Designing a minibinder for Paracoccus PqqD

The target is PqqD, a peptide chaperone of pyrroloquinoline quinone biosynthesis: MTDAQTLKLDPHAVPWLPRGVRLAEDKVRGMRVLLGPERAMQLDEVGDAILTSLDGRRSVAQIAGDLGARFGAPPAEVLPDVSEFLSGLIERRLVFTTPDKPWT

The starting binder has 73 residues: MSLAEQAIATYKESKKVYEAAPKSPELERVFKRAEQIKELVEKAIKNPKMEKALEYYLILQERFLRELRALAQ

In silico complex, binder last:
């Protein structure tokens, strides 16, 4: 399975984009971006797929399973990557989870 | 160049950036992820069932290279 590394995010948590944060298209550069209150973040195809999957209903584990099927990768390999990606955005207050837990 | 070859080439650039950069905990974490994905690419070369995942692995390798370059500045 995965190594001795602990997941950075509860796989049962449900991630969502708070008010003021949205996906958008940078038509000049032909890329997807995440727009927050203070900055835009460039997204690759995997990051876009993760954030497009945030529907307020699916857990991190469910999103990883769906993306694993899409990309042909085992969910066990995808889950740590989804967890790490979202955890960085949670730190920046660009993603929230239900239940909402302190990161300490 | 094949997806596997592209992923390995991207990893090699990440390694060059990592080796030349001042070390930090975040630089170490990102490079460790690049190494893990490189191992998966090498397994995928030998296993046709993993061929579909190569595009996913390449996308991740490209992200890690961008992150390493940003951290190395």
């Amino acid at each position: 399975m995965t190594d001795a590394q602990t997941l950075k995010l509860d796989p049962h948590a449900v991630p969502w984009l708070p008010r003021g944060v949205r996906l958008a298209e940078d038509k000049v550069r032909g890329m997807r971006v995440l727009l927050g209150p203070e900055r835009a973040m460039q997204l690759d195809e995997v990051g876009d797929a993760i954030l497009t999957s945030l529907d307020g209903r699916r857990s991190v584990a469910q999103i990883a399973g769906d993306l694993g099927a899409r990309f042909g990768a085992p969910p066990a390999e995808v889950l740590p990557d989804v967890s790490e990606f979202l955890s960085g955005l949670i730190e920046r207050r660009l993603v929230f989870t239900t239940p909402d837990k302190p990161w300490t | 160049m094949s997806l596997a070859e592209q992923a390995i080439a991207t990893y090699k650039e990440s390694k060059k950036v990592y080796e030349a950069a001042p070390k930090s905990p975040e630089l170490e974490r990102v490079f460790k992820r690049a190494e893990q994905i490189k191992e998966l690419v090498e397994k995928a070369i030998k296993n046709p069932k993993m061929e579909k995942a190569l595009e996913y692995y390449l996308i991740l390798q490209e992200r890690f290279l961008r992150e390493l370059r940003a951290l190395a500045q």

The site is largely acidic. Target Asp44, Glu45, Glu77, Asp81 and Glu84 accompany a nonpolar patch of Val46, Phe71, Ala73 and Val78, and the binder meets them with helices 2 and 3. Below, residues belong to the binder unless marked as the target's, and each step is compared with the current lead, the best design so far. All structures and outcomes reflect a computed view of the interface, not laboratory measurements.

1. Problem: Leu40, on helix 2, rests against target Glu77. Does p.Leu40Phe improve binding? Solution: Yes, predicted binding rises greatly, and this becomes the current lead. Phe40 still meets target Glu77, while Arg33, Met50 and Lys52 gain contacts with target Glu84, Pro74 and Arg70, respectively. The larger side chain may seat the whole interface better.

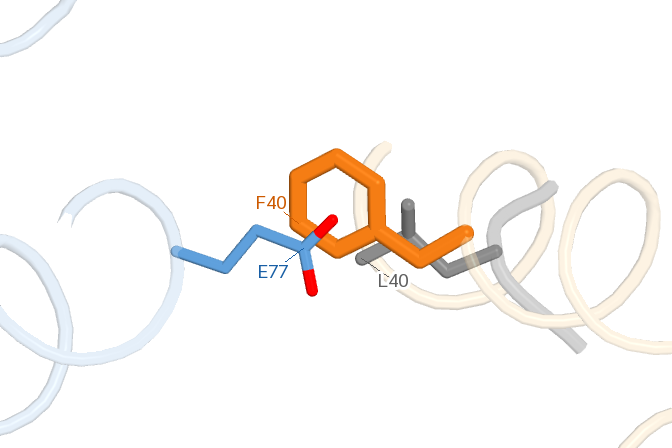
The replacement p.Leu40Phe is shown beside target Glu77, with the old side chain gray, the new one orange and the target blue. Only one of the repeated predictions is pictured each time, with dashes for its possible hydrogen bonds; a bond that most other predictions lack is treated as absent in the text.

2. Problem: Glu55, on helix 3, lies near target Glu45 without steady contact. Does p.Glu55Asp raise, lower or preserve binding? Solution: It roughly preserves predicted binding, and Glu55 stays. Aspartate also makes no lasting contact and keeps the same negative charge.

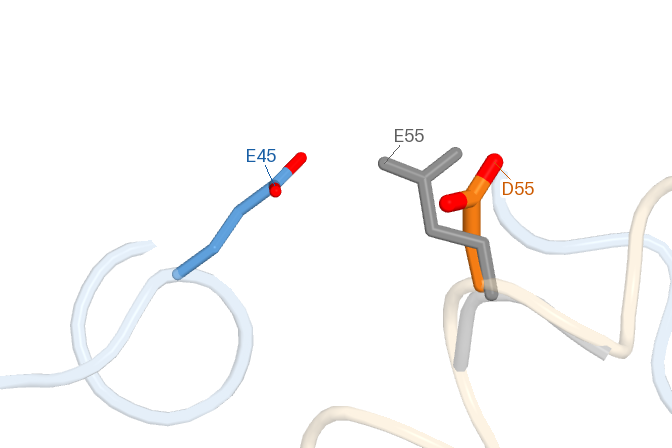
The replacement p.Glu55Asp is shown with target Glu45.

3. Problem: Phe40 leans on target Glu77. Is p.Phe40Tyr deleterious, neutral or advantageous? Solution: It is predicted to be neutral and is not kept. Tyr40 holds the same contact, so its hydroxyl seems to add little. Elsewhere, Arg63 stops touching target Phe85.

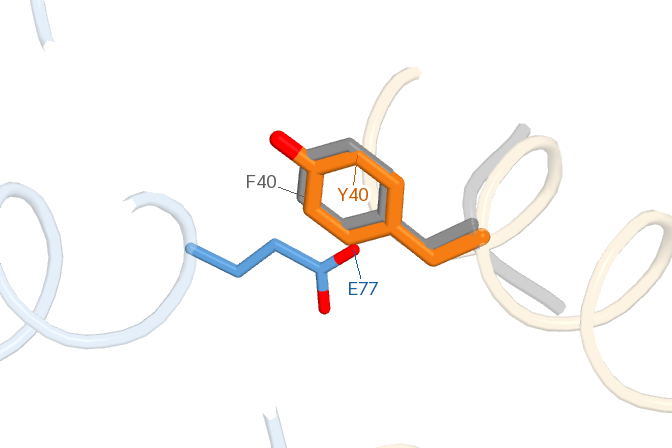
The replacement p.Phe40Tyr is shown with target Glu77.

4. Problem: Glu55 still has no steady partner. How does binding shift, if at all, with p.Glu55Tyr? Solution: Predicted binding shifts upward, and Tyr55 joins the current lead. It lies against target Glu45 and hydrogen-bonds to it, while Gln36 gains a hydrogen bond to target Asp3. A neutral donor probably suits this acidic neighbor better than either acid does.

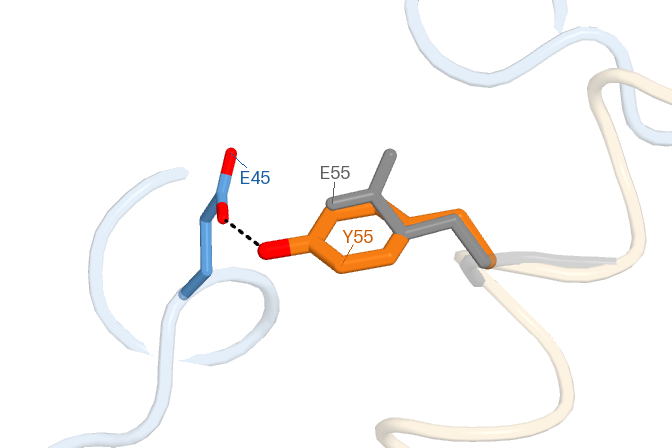
The replacement p.Glu55Tyr is shown with target Glu45.

5. Problem: Lys38, on helix 2, has no regular target contact. What is the expected effect of p.Lys38Tyr? Solution: Essentially none is expected, and Lys38 stays. Tyr38 finds no partner either. The bond from Gln36 to target Asp3 disappears, suggesting that it matters little.

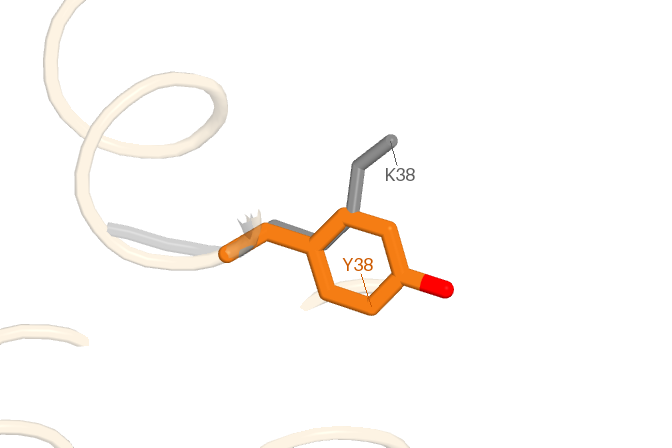
The replacement p.Lys38Tyr is shown, with no target residue close enough to draw.

6. Problem: Thr10, on helix 1, sits away from the target. Does p.Thr10Ile improve binding? Solution: No, predicted binding stays about the same, and the current lead stands. Ile10 is also outside the interface, and Gln36 again releases target Asp3 without evident cost.

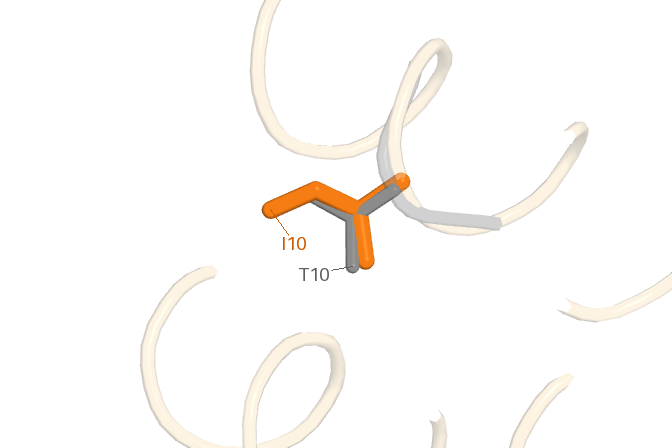
The replacement p.Thr10Ile is shown, with no target residue in range.

7. Problem: Phe40 contacts target Glu77. With Tyr55 now present, does p.Phe40Leu raise, lower or preserve binding? Solution: It lowers predicted binding, so Phe40 stays. Leucine still touches target Glu77, but Met50 leaves target Pro74 and Gln36 leaves target Asp3. As in step 1, position 40 appears to influence how the loop carrying Met50 sits.

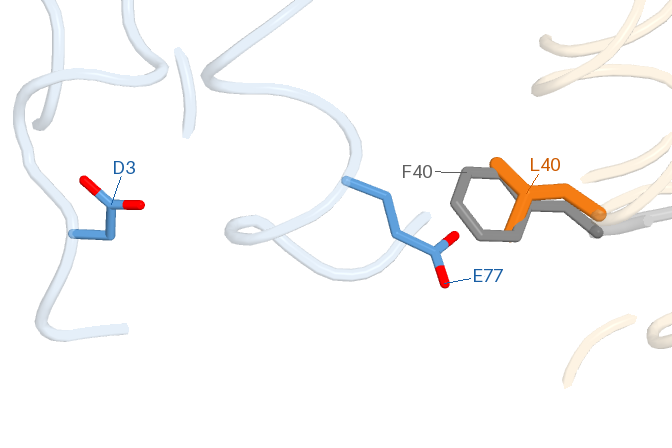
The replacement p.Phe40Leu is shown with target Asp3 and Glu77.

8. Problem: Lys52, on helix 3, hydrogen-bonds to the backbone of target Arg70 and lies along target Phe71 and Gly72. Is p.Lys52Ile deleterious, neutral or advantageous? Solution: It is predicted to be deleterious and is dropped. Ile52 retains only target Gly72, and Gln36 loses its bond. A shorter, branched chain with no amine probably cannot supply lysine's reach or its hydrogen bond.

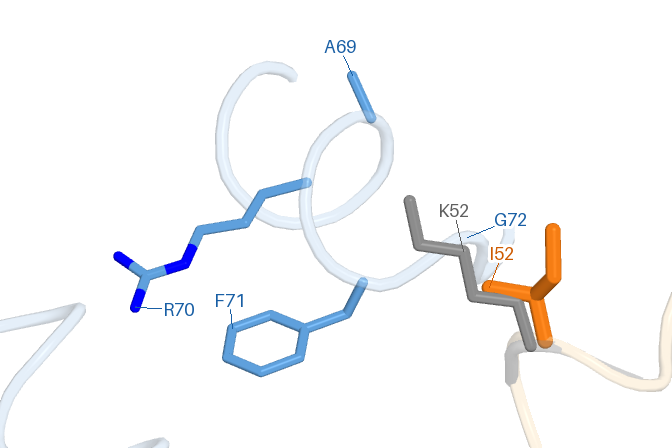
The replacement p.Lys52Ile is shown with target Ala69, Arg70, Phe71 and Gly72.

9. Problem: Arg63, on helix 3, forms a salt bridge with target Asp44 and touches target Phe85. How does binding shift, if at all, with p.Arg63Ser? Solution: Predicted binding shifts sharply downward, so Arg63 stays. Ser63 only grazes target Asp44, and Arg33 loses its packing against target Glu84. Losing both charge and length likely explains the drop.

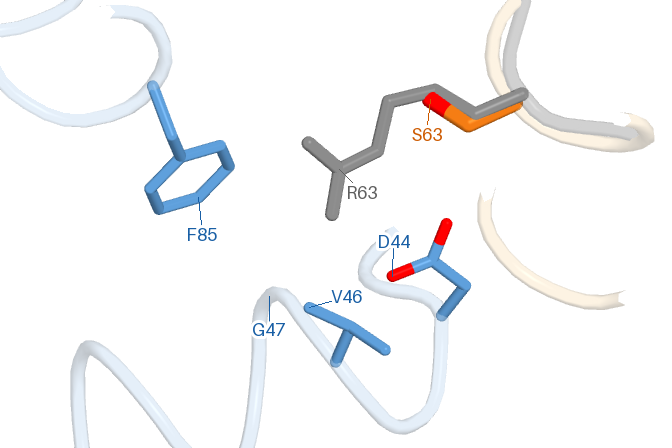
The replacement p.Arg63Ser is shown with target Asp44, Val46, Gly47 and Phe85.

10. Problem: Lys52 engages target Arg70, Phe71 and Gly72. What is the expected effect of p.Lys52Tyr? Solution: It is expected to diminish binding greatly and is dropped. Like isoleucine, Tyr52 keeps only target Gly72, and Gln36 loses its bond. Bulk seems no substitute for a flexible chain that brings a donor to the target's backbone.

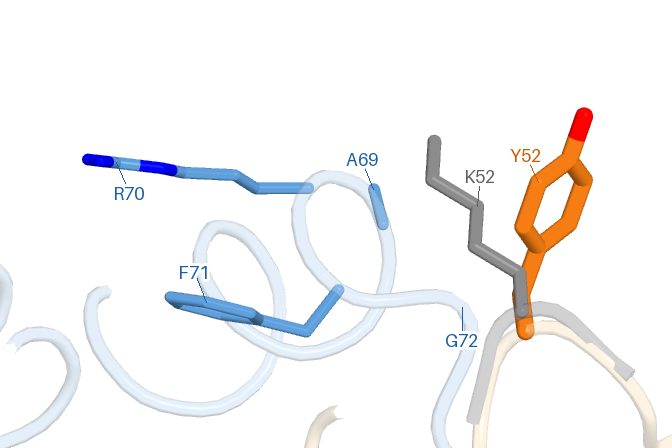
The replacement p.Lys52Tyr is shown with target Ala69, Arg70, Phe71 and Gly72.

11. Problem: Phe40 rests on target Glu77. Does p.Phe40Tyr improve binding now that the current lead carries Tyr55? Solution: No, predicted binding stays about the same, and Phe40 remains. Tyr40 keeps the contact, though Gln36 releases target Asp3. The two rings again look interchangeable.

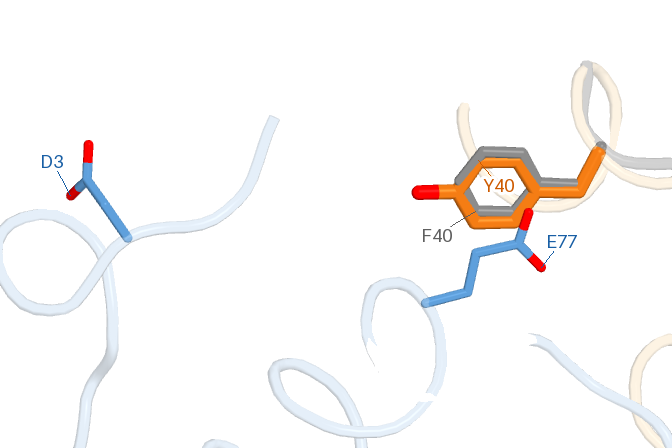
The replacement p.Phe40Tyr is shown with target Asp3 and Glu77.

12. Problem: Phe40 still has target Glu77 as its partner. Does p.Phe40Lys raise, lower or preserve binding? Solution: It roughly preserves predicted binding and is not adopted. Lys40 lies against target Glu77 without a salt bridge, and Gln36 loses its bond. A ring thus seems unnecessary: phenylalanine, tyrosine and lysine all reach farther than leucine, which may be what counts.

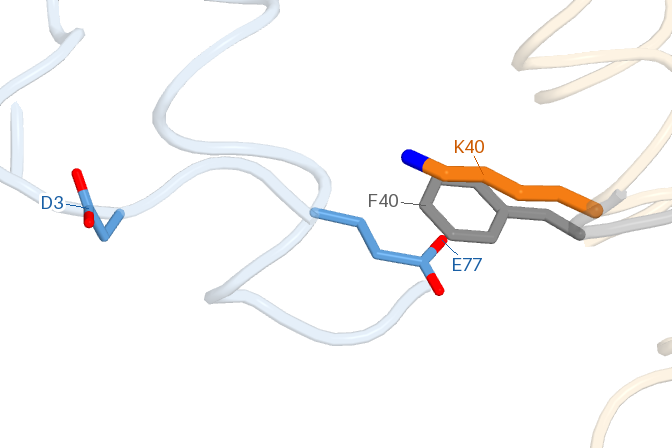
The replacement p.Phe40Lys is shown with target Asp3 and Glu77.

13. Problem: Arg33, on helix 2, forms salt bridges with target Asp81 and Glu84. On helix 3, Leu60 touches target Asp81, and Arg63 holds target Asp44 and Phe85. Is p.Arg33Ser/p.Leu60Asn/p.Arg63Phe deleterious, neutral or advantageous? Solution: It is predicted to be severely deleterious and is dropped. The binder cannot be placed reliably, so its new contacts are unknown. Removing positive charges from an acidic site is a plausible cause, but no single replacement can be blamed.

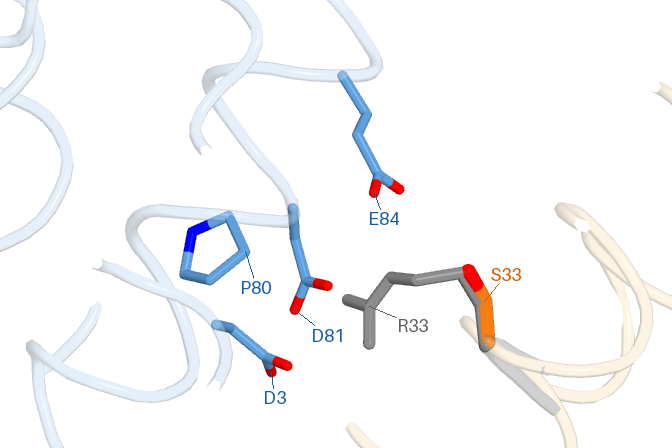
The replacement p.Arg33Ser is overlaid on the earlier design's pose, with target Asp3, Pro80, Asp81 and Glu84.

14. Problem: Thr10 and, on helix 2, Ile37 lack steady target contacts, while Leu60 touches target Asp81. How does binding shift, if at all, with p.Thr10Ile/p.Ile37His/p.Leu60Met? Solution: Predicted binding shifts upward, and all three enter the current lead. His37 hydrogen-bonds to target Asp81, Met60 spans target Val46 and Asp81, and Gln36 loses its bond. Ile10 makes no target contact and is neutral alone in step 6, so the gain probably comes from the new polar partner, the longer methionine, or both.

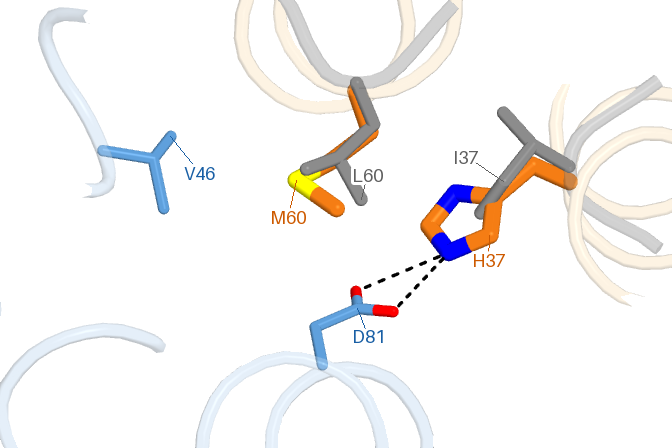
The replacements p.Ile37His/p.Leu60Met are shown with target Val46 and Asp81.

15. Problem: On helix 3, Ala53 touches target Ala73, Phe64 brushes target Asp81, and Arg66 forms a salt bridge with target Asp44. What is the expected effect of p.Ala53Val/p.Phe64Asp/p.Arg66Met? Solution: It is expected to diminish binding greatly and is dropped. Val53 meets target Gly72 and Ala73, but Asp64 and Met66 have no steady partners. His37 settles against target Asp81, while Arg33 loses its bridge there, and Arg29 and Tyr57 lose packing against target Lys8 and Glu77, respectively. The lost bridges and added negative charge may be responsible, though their effects cannot be separated.

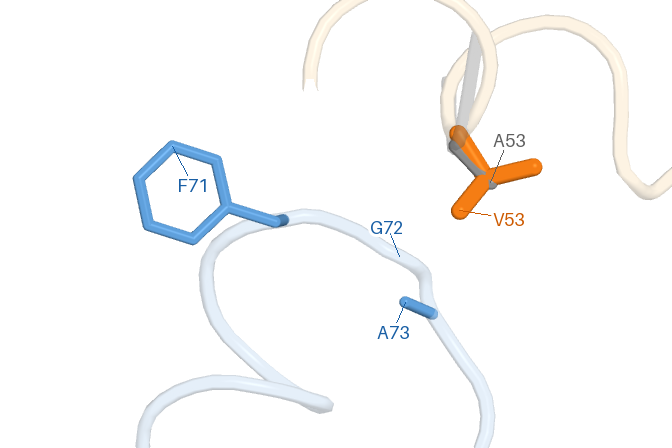
The replacement p.Ala53Val is shown with target Phe71, Gly72 and Ala73.

16. Problem: Met60 lies against target Val46 and Asp81. Does p.Met60Phe improve binding? Solution: No, it is predicted to bind worse, so Met60 stays. Phe60 keeps both partners and Tyr56 adds packing against target Asp81, so the contacts do not explain the loss. A rigid ring may simply fit less comfortably.

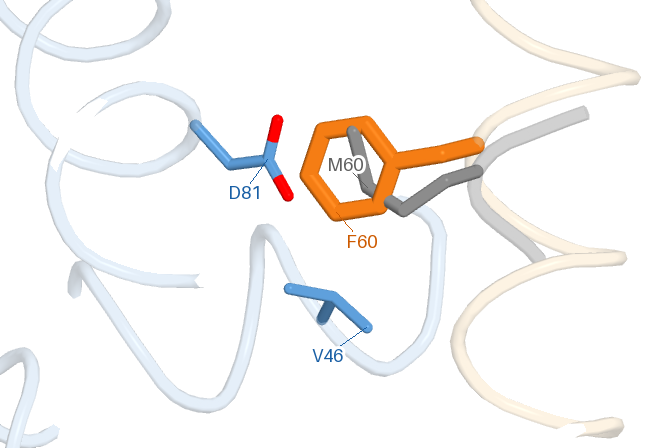
The replacement p.Met60Phe is shown with target Val46 and Asp81.

17. Problem: Lys43, on helix 2, makes no lasting target contact. Does p.Lys43Gly raise, lower or preserve binding? Solution: It roughly preserves predicted binding, and Lys43 stays. Glycine has no partner either, so this side chain appears to contribute little to the interface.

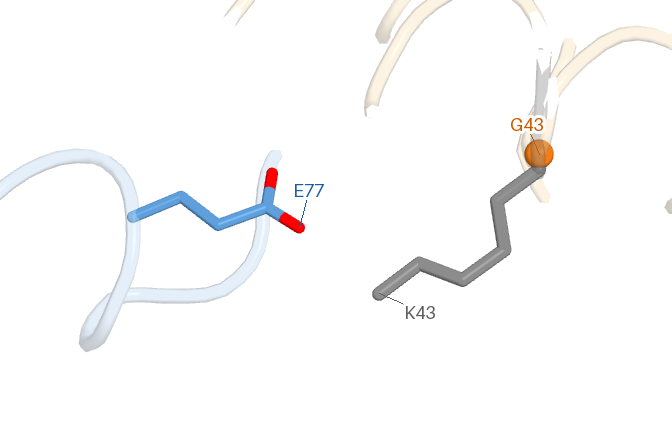
The replacement p.Lys43Gly is shown with target Glu77.

18. Problem: Tyr56, on helix 3, covers the target's nonpolar patch and hydrogen-bonds to target Asp81. Met60 meets target Val46 and Asp81, and Arg63 holds target Asp44 and Phe85. Is p.Tyr56Phe/p.Met60Gln/p.Arg63Pro deleterious, neutral or advantageous? Solution: It is predicted to be severely deleterious and is dropped. No trustworthy arrangement of the complex emerges. Phenylalanine lacks the hydroxyl, glutamine is more polar, and proline removes a charge and can break a helix, so any of them could contribute.

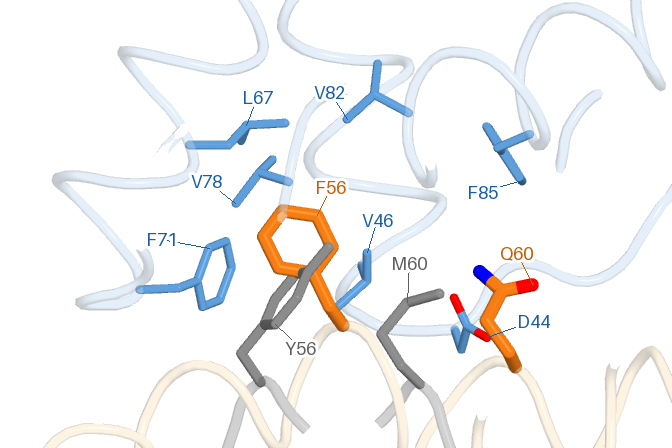
The replacements p.Tyr56Phe/p.Met60Gln are shown with target residues including Asp44, Val46, Phe71, Val78 and Phe85.

The best design overall comes from step 14, carries p.Thr10Ile/p.Ile37His/p.Leu40Phe/p.Glu55Tyr/p.Leu60Met, and is predicted to bind far better than the start: MSLAEQAIAIYKESKKVYEAAPKSPELERVFKRAEQHKEFVEKAIKNPKMEKALYYYLIMQERFLRELRALAQ

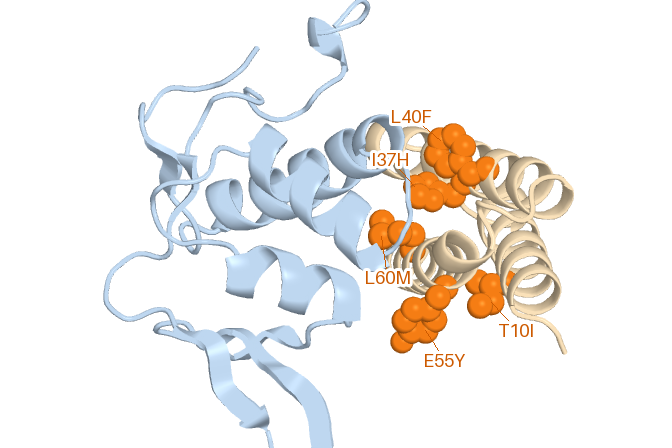
The final complex is shown with the target pale blue, the binder pale orange and the side chains that differ from the start as orange spheres.

The predictions favor positive charges and hydrogen-bond donors facing this target's acids. Arg63 and Arg66 pair with target Asp44, Arg33 with target Asp81 and Glu84, and Arg29 with target Glu84, though only Arg63 is tested alone. His37, Tyr55 and Tyr57 bond to target Asp81, Glu45 and Glu77, respectively, and Lys52 reaches the backbone of target Arg70.

For packing, they favor a long side chain at position 40, where phenylalanine, tyrosine and lysine all serve. The best design also keeps Tyr56 over the nonpolar patch, with flexible Met60 beside it. The predictions argue against leucine at 40, isoleucine or tyrosine at 52, phenylalanine at 60, serine at 63, and combinations that strip arginines from the interface.